The target is acylphosphatase from Cupriavidus metallidurans.

Target sequence: MTTTTETWQLFAHGRVQGVGYRAACADRATSLGLGGWVRNRVDGRVEVLASGPRERLEALRVWMEAGPPAAQVSKVEVAQAAPQLFDRFDWLPTA

Starting nanobody (residues are numbered sequentially along each chain, with no antibody scheme): DVQLVESGGGLVHPGGSLRLSCAASGRTLSSYNMGWFRQAPGKDREFVAAISRSGRNAYYADSVQGRFTISRDNDKNSVYLQMNSLKPEDTAVYYCAALRPGYYTVPEEYYEYWGRGTQVTVSS

Folding the sequences together gives this model.
């Protein structure tokens, strides 16, 4: 069927809320064939959980370091996360 | 509720192949991610493989990666595990299980419905 899926948790820091980051991130993740979700955190970060092949996850991470034009991303933290399977990439409520 | 019935187990020589099936009755499986677990005598039940609702994404335990393939056919309300290059270490009772989306894939405690299992024995 498919190669095995990895799951990564990512946090974007900086001026990343209120700049269209979630919408752009979801579009990019969807175009990469990744599943998962994006949400704002009350602490100002943008949080992503993304599942898919490692090379596609790396592409998302690289995109997140730049973000959309209005963003000023200071860093992106990445960690391996416990596996989850998704068929789509969604927005979630702020947490 | 969902009732799950596994079939296709049996005795096979090392290097052989088996295809396990898991059929659901009562309800469709299309709302669930699906998994396979196994339990060898004297050991804890362990995760084998899982597949997303659509069948497009799968995750495998390291011990079976490249040898086992999980698939599903939502029209037939069924999930399959193709097991190739079987080893004596694969001997176990294999269980099919259903998982709601949004839960972790590997820990068995998140799986809501379970079959009774089918025995796979790999021996000379």
């Amino acid at each position: 069927m498919t190669t095995t899926t990895e799951t990564w948790q990512l946090f974007a820091h900086g001026r990343v809320q209120g700049v269209g980051y979630r919408a752009a991130c979801a579009d990019r993740a969807t175009s990469l064939g990744l599943g998962g979700w994006v949400r704002n955190r009350v602490d100002g970060r943008v949080e992503v959980l993304a599942s898919g092949p490692r090379e596609r996850l790396e592409a998302l991470r690289v995109w997140m370091e730049a973000g959309p034009p209005a963003a000023q991303v200071s860093k992106v933290e990445v960690a391996q996360a416990a596996p989850q399977l998704f068929d789509r990439f969604d927005w979630l409520p702020t947490a | 509720d969902v009732q799950l019935v596994e079939s296709g187990g049996g005795l096979v020589h090392p290097g052989g192949s088996l295809r396990l099936s898991c059929a659901a009755s009562g309800r469709t499986l299309s709302s669930y991610n699906m998994g396979w677990f196994r339990q060898a005598p004297g050991k804890d039940r362990e995760f084998v493989a899982a597949i997303s609702r659509s069948g497009r994404n799968a995750y495998y335990a390291d011990s079976v990666q490249g040898r086992f393939t999980i698939s599903r056919d939502n029209d037939k309300n069924s999930v399959y595990l193709q097991m190739n290059s079987l080893k004596p270490e694969d001997t176990a009772v294999y269980y099919c299980a259903a998982l709601r989306p949004g839960y972790y894939t590997v820990p068995e405690e998140y799986y809501e419905y379970w079959g009774r299992g089918t025995q796979v024995t790999v021996s000379s």

All structures and effects on binding described here are computed, not measured, and may be mistaken.

## Design 1: A50L and S52F

Both edits enlarge residues in the nanobody's CDR2 loop. Ala50 just grazes the target's Leu85, while Ser52 hydrogen-bonds to the target's Asp87.

The pair is expected to hurt badly, so the starting design remains the parent. No reliable binding pose emerges. Phenylalanine cannot replace serine's hydroxyl bond, and the added bulk may crowd the interface, but either edit could be responsible.

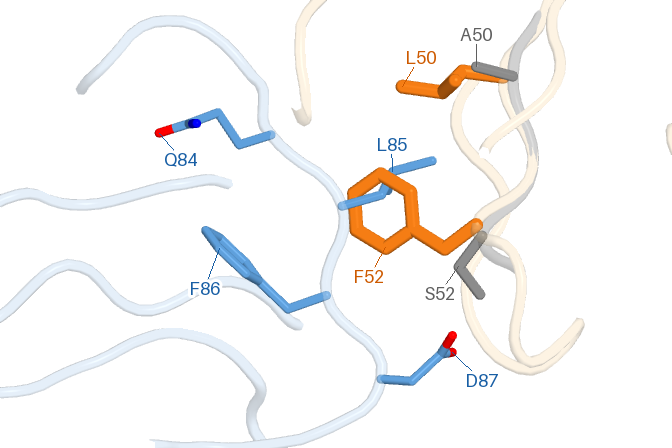
S52F and A50L, laid onto the parent's pose near target residues Gln84 to Asp87, with old side chains in gray, new ones in orange and the target in blue. Dashes in these pictures mark polar contacts in a single prediction; a bond that most other predictions lack is treated as absent in the text.

## Design 2: N33V, R56Y and T105N

Each CDR gives up a residue that hydrogen-bonds to the target's backbone: Asn33 at Leu85, Arg56 at Asp87 and Thr105 at Pro83. Thr105 also rests against that proline.

By the score, this design is far inferior, and it is dropped. Its position on the target becomes uncertain. Disturbing three polar attachments along one target loop may be too much at once.

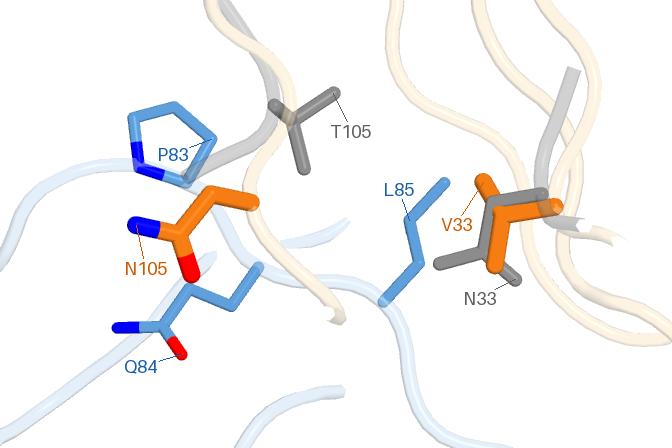
T105N and N33V beside the target's Pro83, Gln84 and Leu85.

## Design 3: G102Y and Y104R

In CDR3, Gly102 only brushes the target's Gln84, and the ring of Tyr104 lies against the target's Ala82 and Gln84.

These edits are expected to hurt a great deal, and neither is kept. The model finds no convincing way to dock the variant. Arginine may be a poor substitute for a flat ring on this uncharged patch, though the effect of Tyr102 cannot be separated out.

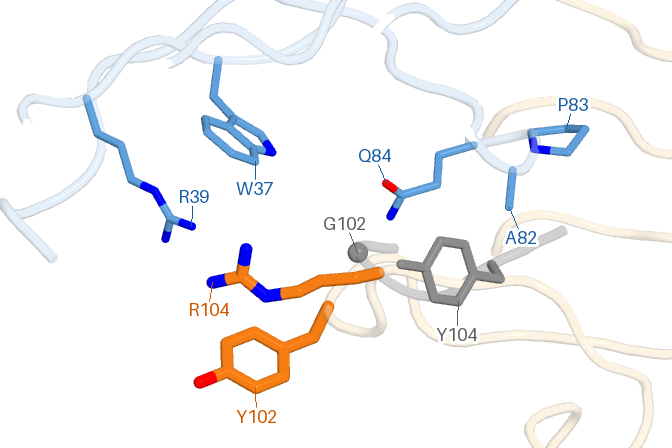
Y104R and G102Y laid onto the parent's pose, with the target's Trp37, Arg39 and Ala82 to Gln84.

## Design 4: N57H, A58Q and V106F

In CDR2, Asn57 hydrogen-bonds to the backbone of the target's Phe86, and Ala58 uses its own backbone to bond with the target's Thr5. Val106 in CDR3 makes glancing contact with the target's Pro83.

The result is far inferior by the score, so the parent stands. There is no trustworthy pose to inspect. All three replacements are larger, which could push the binder away from its short hydrogen bonds.

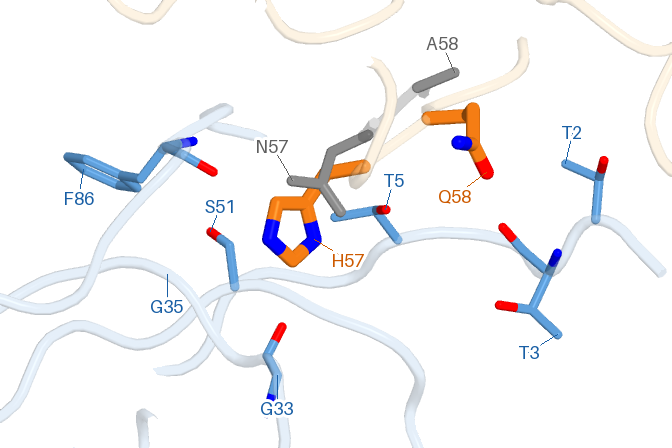
N57H and A58Q among the target's Thr2, Thr3, Thr5, Gly33, Gly35, Ser51 and Phe86.

## Design 5: G102F and Y104T

A ring is added at Gly102, which skims the target's Gln84, and removed at Tyr104, which leans on the target's Ala82 and Gln84.

On this parent the combination is expected to hurt severely, and it is set aside. The complex is too uncertain to read contacts from. Perhaps the tyrosine's packing is lost with nothing else to steady the binder.

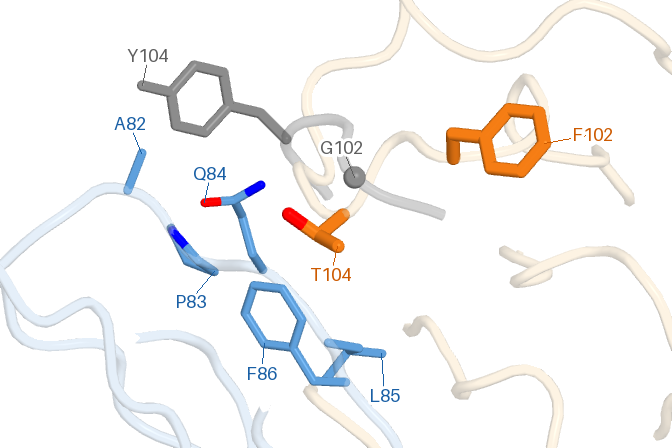
Y104T and G102F laid onto the parent's pose along the target's Ala82 to Phe86.

## Design 6: I51V, S52R and S54A

Ile51 has only a faint contact with the target's Leu85. Ser52 and Ser54, also in CDR2, both hydrogen-bond to the target's Asp87, with Ser54 adding a backbone bond and close packing.

The score puts this design far below the parent, which stays. No dependable pose is found. Arginine can pair with aspartate in principle, but its long side chain may not fit where a serine reaches neatly, and both hydroxyls are gone.

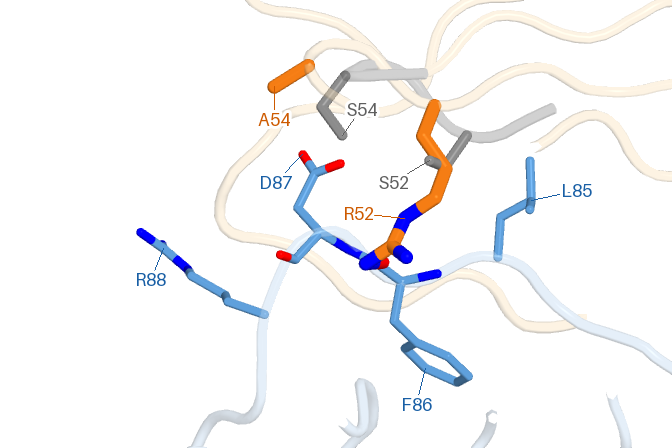
S52R and S54A next to the target's Leu85 to Arg88.

## Design 7: G55F, Y59W and Y103P

In CDR2, Gly55 makes no lasting contact, while Tyr59 sits against the target's Pro83. Tyr103 in CDR3 lightly touches the target's Gln84.

Together the edits are expected to hurt greatly and are discarded. The binding mode is left unresolved. Replacing a glycine and introducing a proline both restrict the backbone, so altered loop shapes are one possible cause, and tryptophan's bulk is another.

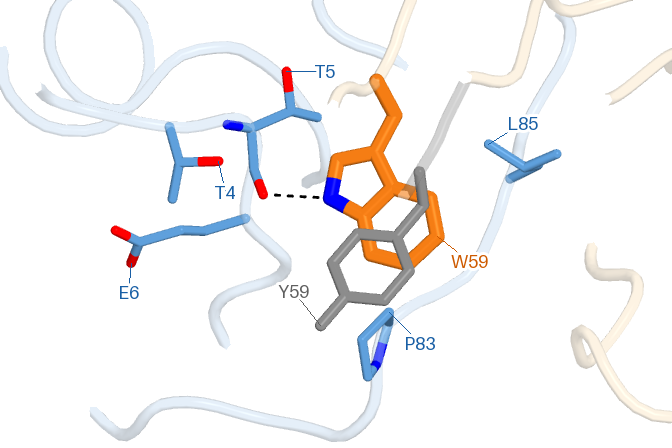
Y59W with the target's Thr4, Thr5, Glu6, Pro83 and Leu85.

## Design 8: N33S and S52R

Asn33 in CDR1 hydrogen-bonds to the backbone of the target's Leu85, and Ser52 to the target's Asp87.

This variant is far inferior by the score and goes no further. Again the model cannot place it with confidence. Every design so far that enlarges Ser52 has fared this way, suggesting limited room there, although each carries other edits too.

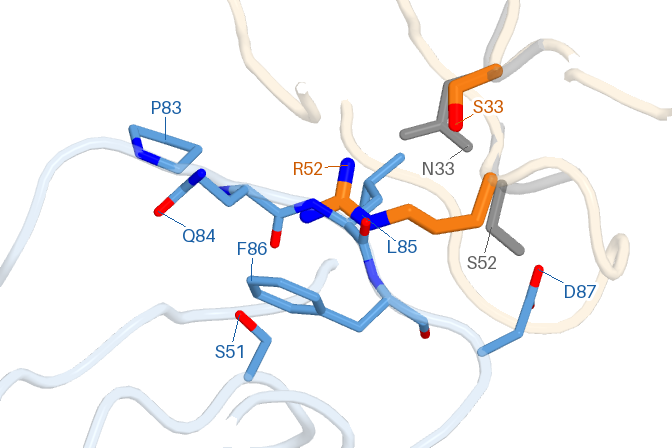
S52R and N33S laid onto the parent's pose, with the target's Ser51 and Pro83 to Asp87.

## Design 9: L29F and V106I

Leu29 in CDR1 has no consistent contact with the target. Val106 sits at the fringe of the target's Pro83.

The edits are expected to make little difference, and the parent is retained. Ile106 now presses against the proline, Phe29 still finds no partner, and the binder's Arg56 loses its bond to the backbone of the target's Asp87. The gain and loss may roughly cancel.

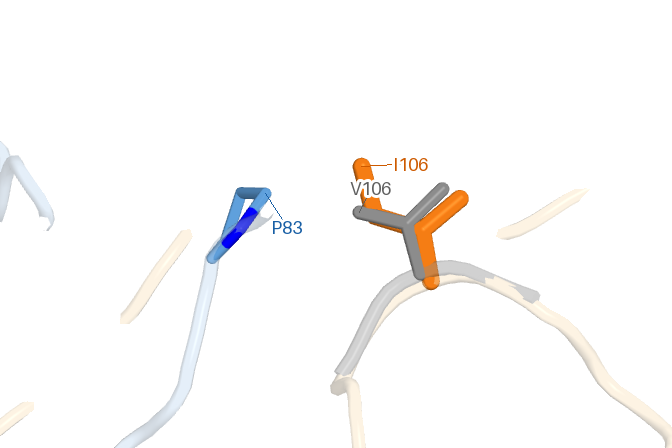
V106I beside the target's Pro83.

## Design 10: S54L, N57M and Y104T

Ser54 holds the target's Asp87 through its hydroxyl, its backbone and packing. Asn57 bonds to the backbone of the target's Phe86, and Tyr104 covers the target's Ala82 and Gln84.

This design is superior by the score and becomes the parent, with all three edits.

The binder shifts on the target. Leu54 keeps the backbone bond and packing at Asp87, while Met57 settles among the target's Thr5, Ser51 and Leu85. Thr104 hydrogen-bonds to the target's Gln84, pairs backbones with Leu85 and touches Phe86. The binder's Arg56 and Tyr59 gain contacts with the target's Asp87 and Leu85, respectively, while its Asn33, Ala58 and Thr105 each lose a hydrogen bond.

Flexible, nonpolar methionine plausibly suits the surface around Leu85, but no edit can be credited alone. Y104T was also in design 5, so its companions evidently matter.

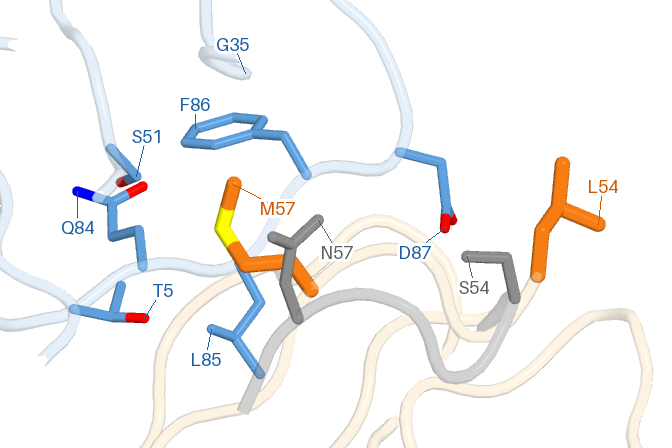
N57M and S54L with the target's Thr5, Gly35, Ser51 and Gln84 to Asp87.

## Design 11: N33Y, I51L and T104K

Asn33 and Ile51 now both lie at the edge of the target's Leu85. Thr104 engages the target's Gln84, Leu85 and Phe86.

The set is expected to hurt heavily, leaving design 10 as the parent. No credible pose remains. A long, charged lysine may not fit threonine's close-set position, and tyrosine may need more room than position 33 offers.

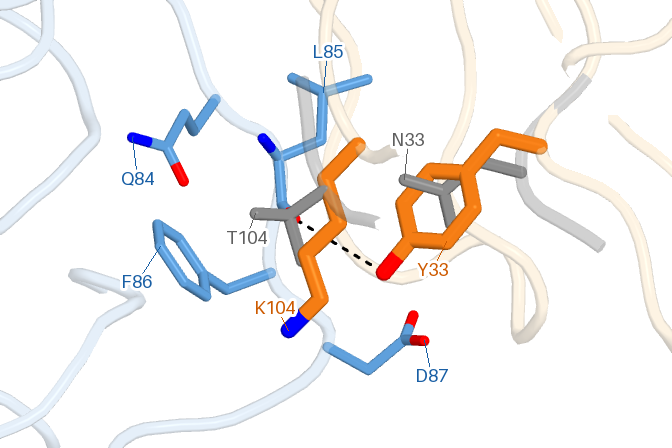
T104K and N33Y near the target's Gln84 to Asp87.

## Design 12: R53H and L54Y

Both CDR2 residues bond to the target's Asp87 through their backbones. Arg53 also forms a salt bridge with it, and Leu54 rests against it.

By the score the variant is far inferior, and it is not kept. Both backbone bonds survive and Tyr54 still lies against the aspartate, but the mostly neutral His53 forms no salt bridge. That loss may contribute, though the contacts hardly explain so large a drop.

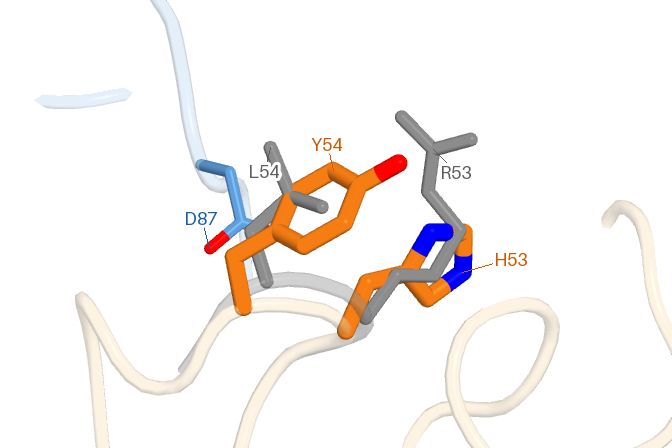
R53H and L54Y around the target's Asp87.

## Design 13: G102F and E108A

Neither Gly102 nor Glu108, both in CDR3, makes a steady contact in the parent.

The pair is expected to help, and this design takes over as the parent. Phe102 meets the target's Phe86, while Ala108 touches nothing consistently. The binder's Thr105 regains its backbone pairing with the target's Pro83 and reaches Leu85. Its Thr104 trades hydrogen bonds at the target's Gln84 and Leu85 for packing at Ala82, and its Arg53 loses the salt bridge, which thus appears dispensable.

Contact between aromatic rings is a likely benefit, though E108A may contribute. Phe102 and Thr104 were also together in design 5, so their value seems to depend on the surrounding sequence, perhaps the reshaped CDR2.

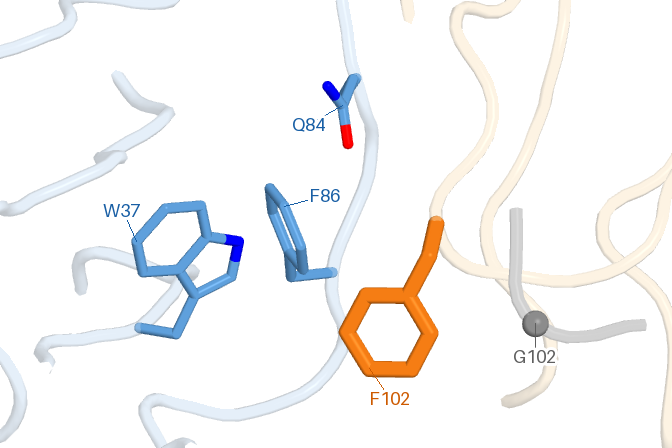
G102F with the target's Trp37, Gln84 and Phe86, the old binder laid onto the new pose.

## Design 14: T105V and P107T

Thr105 pairs its backbone with the target's Pro83 and lies against Leu85. Pro107, further along CDR3, has no stable partner on the target.

The score rates this design superior, so both edits pass into the new parent. Val105 keeps those contacts and also nestles against Pro83, as the binder's Val106 now does. Thr107 stays out of contact. Valine has threonine's shape with a methyl in place of the hydroxyl, which probably suits a proline and leucine surface. Removing the binder's proline may also let the loop settle.

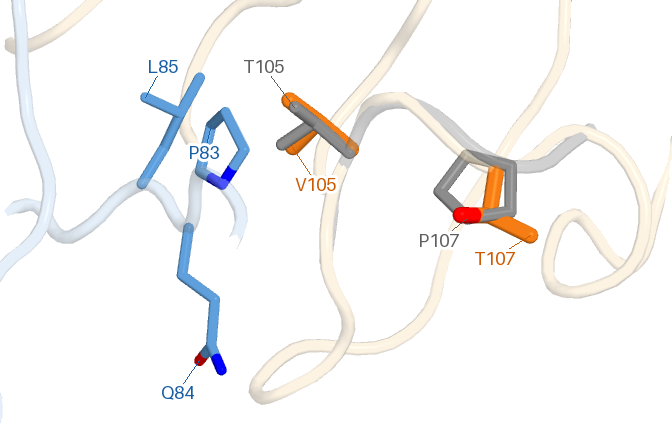
T105V and P107T near the target's Pro83, Gln84 and Leu85.

## Design 15: I51T and Y103S

Both old residues have marginal contacts, Ile51 with the target's Leu85 and Tyr103 with the target's Pro83 and Gln84.

These edits are expected to hurt, and the parent is unchanged. Thr51 still grazes Leu85, but Ser103 loses touch. The binder's Thr104 and Val105 gain contacts with the target's Gln84 and Ala82, respectively. Meanwhile, contacts the parent makes elsewhere disappear: Phe102 with the target's Trp37, Tyr59 with the target's Thr5, and Gly55 with the target's Asp87. The replaced side chains may help hold the loops in shape.

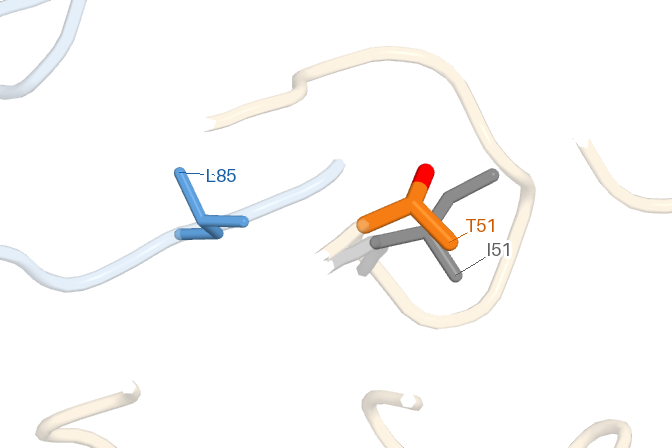
I51T beside the target's Leu85.

## Design 16: M57H and F102Q

Met57 fits among the target's Thr5, Ser51 and Leu85. Phe102 lies against the target's Trp37 and Phe86.

Far inferior by the score, this design is dropped. The pose shifts, with His57 bonding to the target's backbone at Gly33 and Phe86 and touching Phe86 and Asp87. Gln102 finds no steady partner. The binder's Thr104 moves from the target's Ala82 and Pro83 to Gln84 and Phe86, and its Gly55 loses the Asp87 bond. The new hydrogen bonds apparently cannot make up for two lost hydrophobic contact sites.

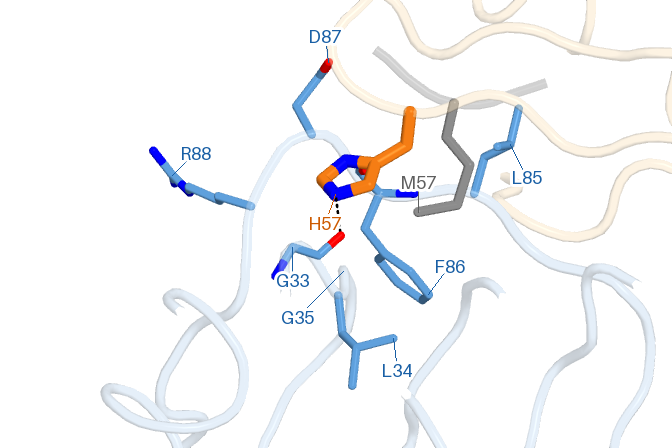
M57H with the target's Gly33 to Gly35 and Leu85 to Arg88.

## Design 17: F102I, T104M and V105W

Phe102 contacts the target's Trp37 and Phe86. Thr104 touches the target's Ala82 and bonds to the Pro83 backbone, while Val105 pairs backbones with Pro83 and rests on it and Leu85.

The three edits are expected to hurt sharply and are not carried forward. The model no longer settles on a pose. All the replacements are hydrophobic, so shape probably matters: larger residues at 104 and 105 could pry the backbones apart, and isoleucine lacks a flat ring.

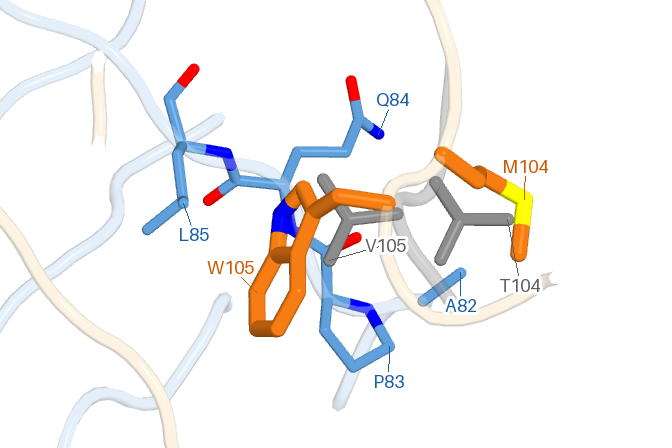
V105W and T104M along the target's Ala82 to Leu85.

## Design 18: S52K, M57L and T104I

Ser52 touches the target's Leu85 and bonds to Asp87. Met57 contacts the target's Thr5, Ser51 and Leu85, and Thr104 meets the target's Ala82 and Pro83.

The design comes out far inferior by the score, and the parent holds. Its docking is too doubtful to interpret. Another long residue at 52 fits the idea of a tight site, but branched Leu57 or the missing hydroxyl at 104 could also be to blame.

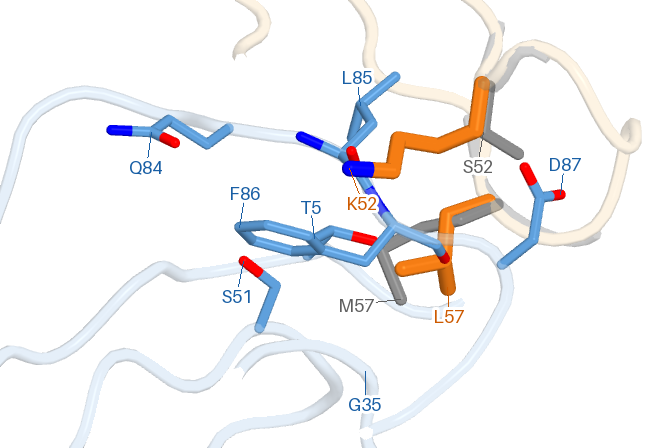
M57L and S52K laid onto the parent's pose, with the target's Thr5, Gly35, Ser51 and Gln84 to Asp87.

## Design 19: A58V and Y103N

Ala58 bonds through its backbone to the target's Thr5. Tyr103 brushes the target's Pro83 and Gln84.

The pair is expected to hurt considerably and is left behind. Val58 keeps the bond, while Asn103 has no steady contact. The binder's Gln65 and Thr104 gain contacts with the target's Thr2 and Gln84, respectively. However, its Phe102 leaves the target's Trp37 and Phe86, and its Gly55 loses the Asp87 bond. The resemblance to design 15 suggests that Tyr103 helps position its aromatic neighbor.

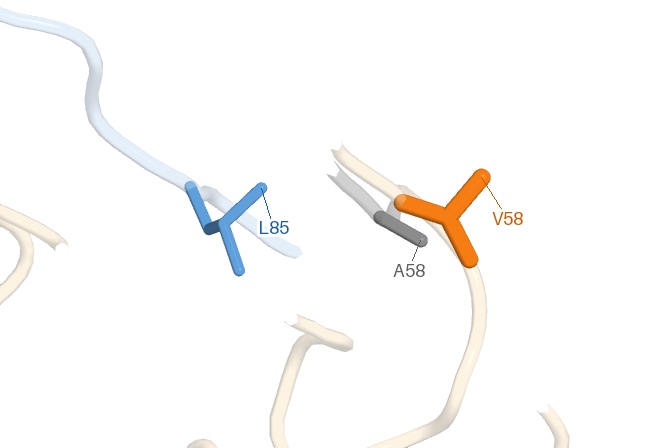
A58V with the target's Leu85.

## What this target wants

Design 14 is the best overall, far superior to the start by the score, with a confidently predicted interface. It carries S54L, N57M, G102F, Y104T, T105V, P107T and E108A.

Final sequence: DVQLVESGGGLVHPGGSLRLSCAASGRTLSSYNMGWFRQAPGKDREFVAAISRLGRMAYYADSVQGRFTISRDNDKNSVYLQMNSLKPEDTAVYYCAALRPFYTVVTAEYYEYWGRGTQVTVSS

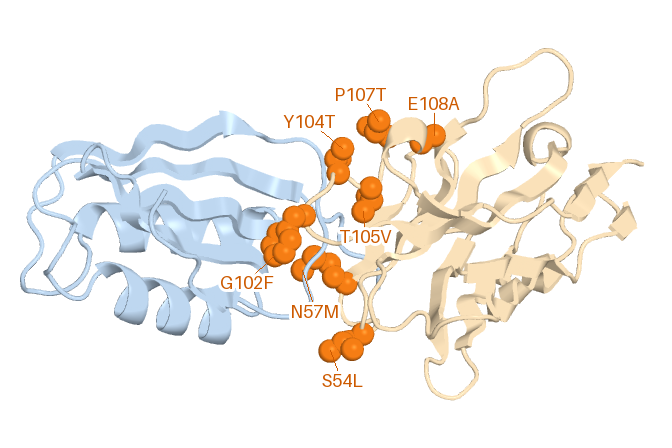
The final complex, with the target in pale blue, the binder in pale orange and side chains that differ from the start as orange spheres.

The predictions favor a binder that holds the target's Ala82 to Asp87 loop with both CDR2 and CDR3. Binder residues 53 to 56 surround the target's Asp87 with backbone hydrogen bonds, with a small hydroxyl from Ser52 and packing from Leu54 and Arg56. A salt bridge seems optional, and the binder's Arg53 ends up near the like charge of the target's Arg88.

Beyond that aspartate, the predictions favor well-fitted nonpolar contacts. Flexible Met57 and aromatic Tyr59 cover the target's Thr5 and Leu85, while Ala58 bonds to Thr5 through its backbone. Phe102 meets the target's Trp37 and Phe86, apparently supported by Tyr103. Compact Thr104, Val105 and Val106 follow the target's Ala82, Pro83 and Leu85, leaving room for hydrogen bonds to the Pro83 backbone.

They disfavor large residues at binder position 52, long or bulky ones at 104 and 105 in this arrangement, polar replacements for Met57 and Phe102, and loss of the ring at 103. Because every design combines edits, these preferences are inferences, and an edit that fares poorly in one setting may be worth trying in another.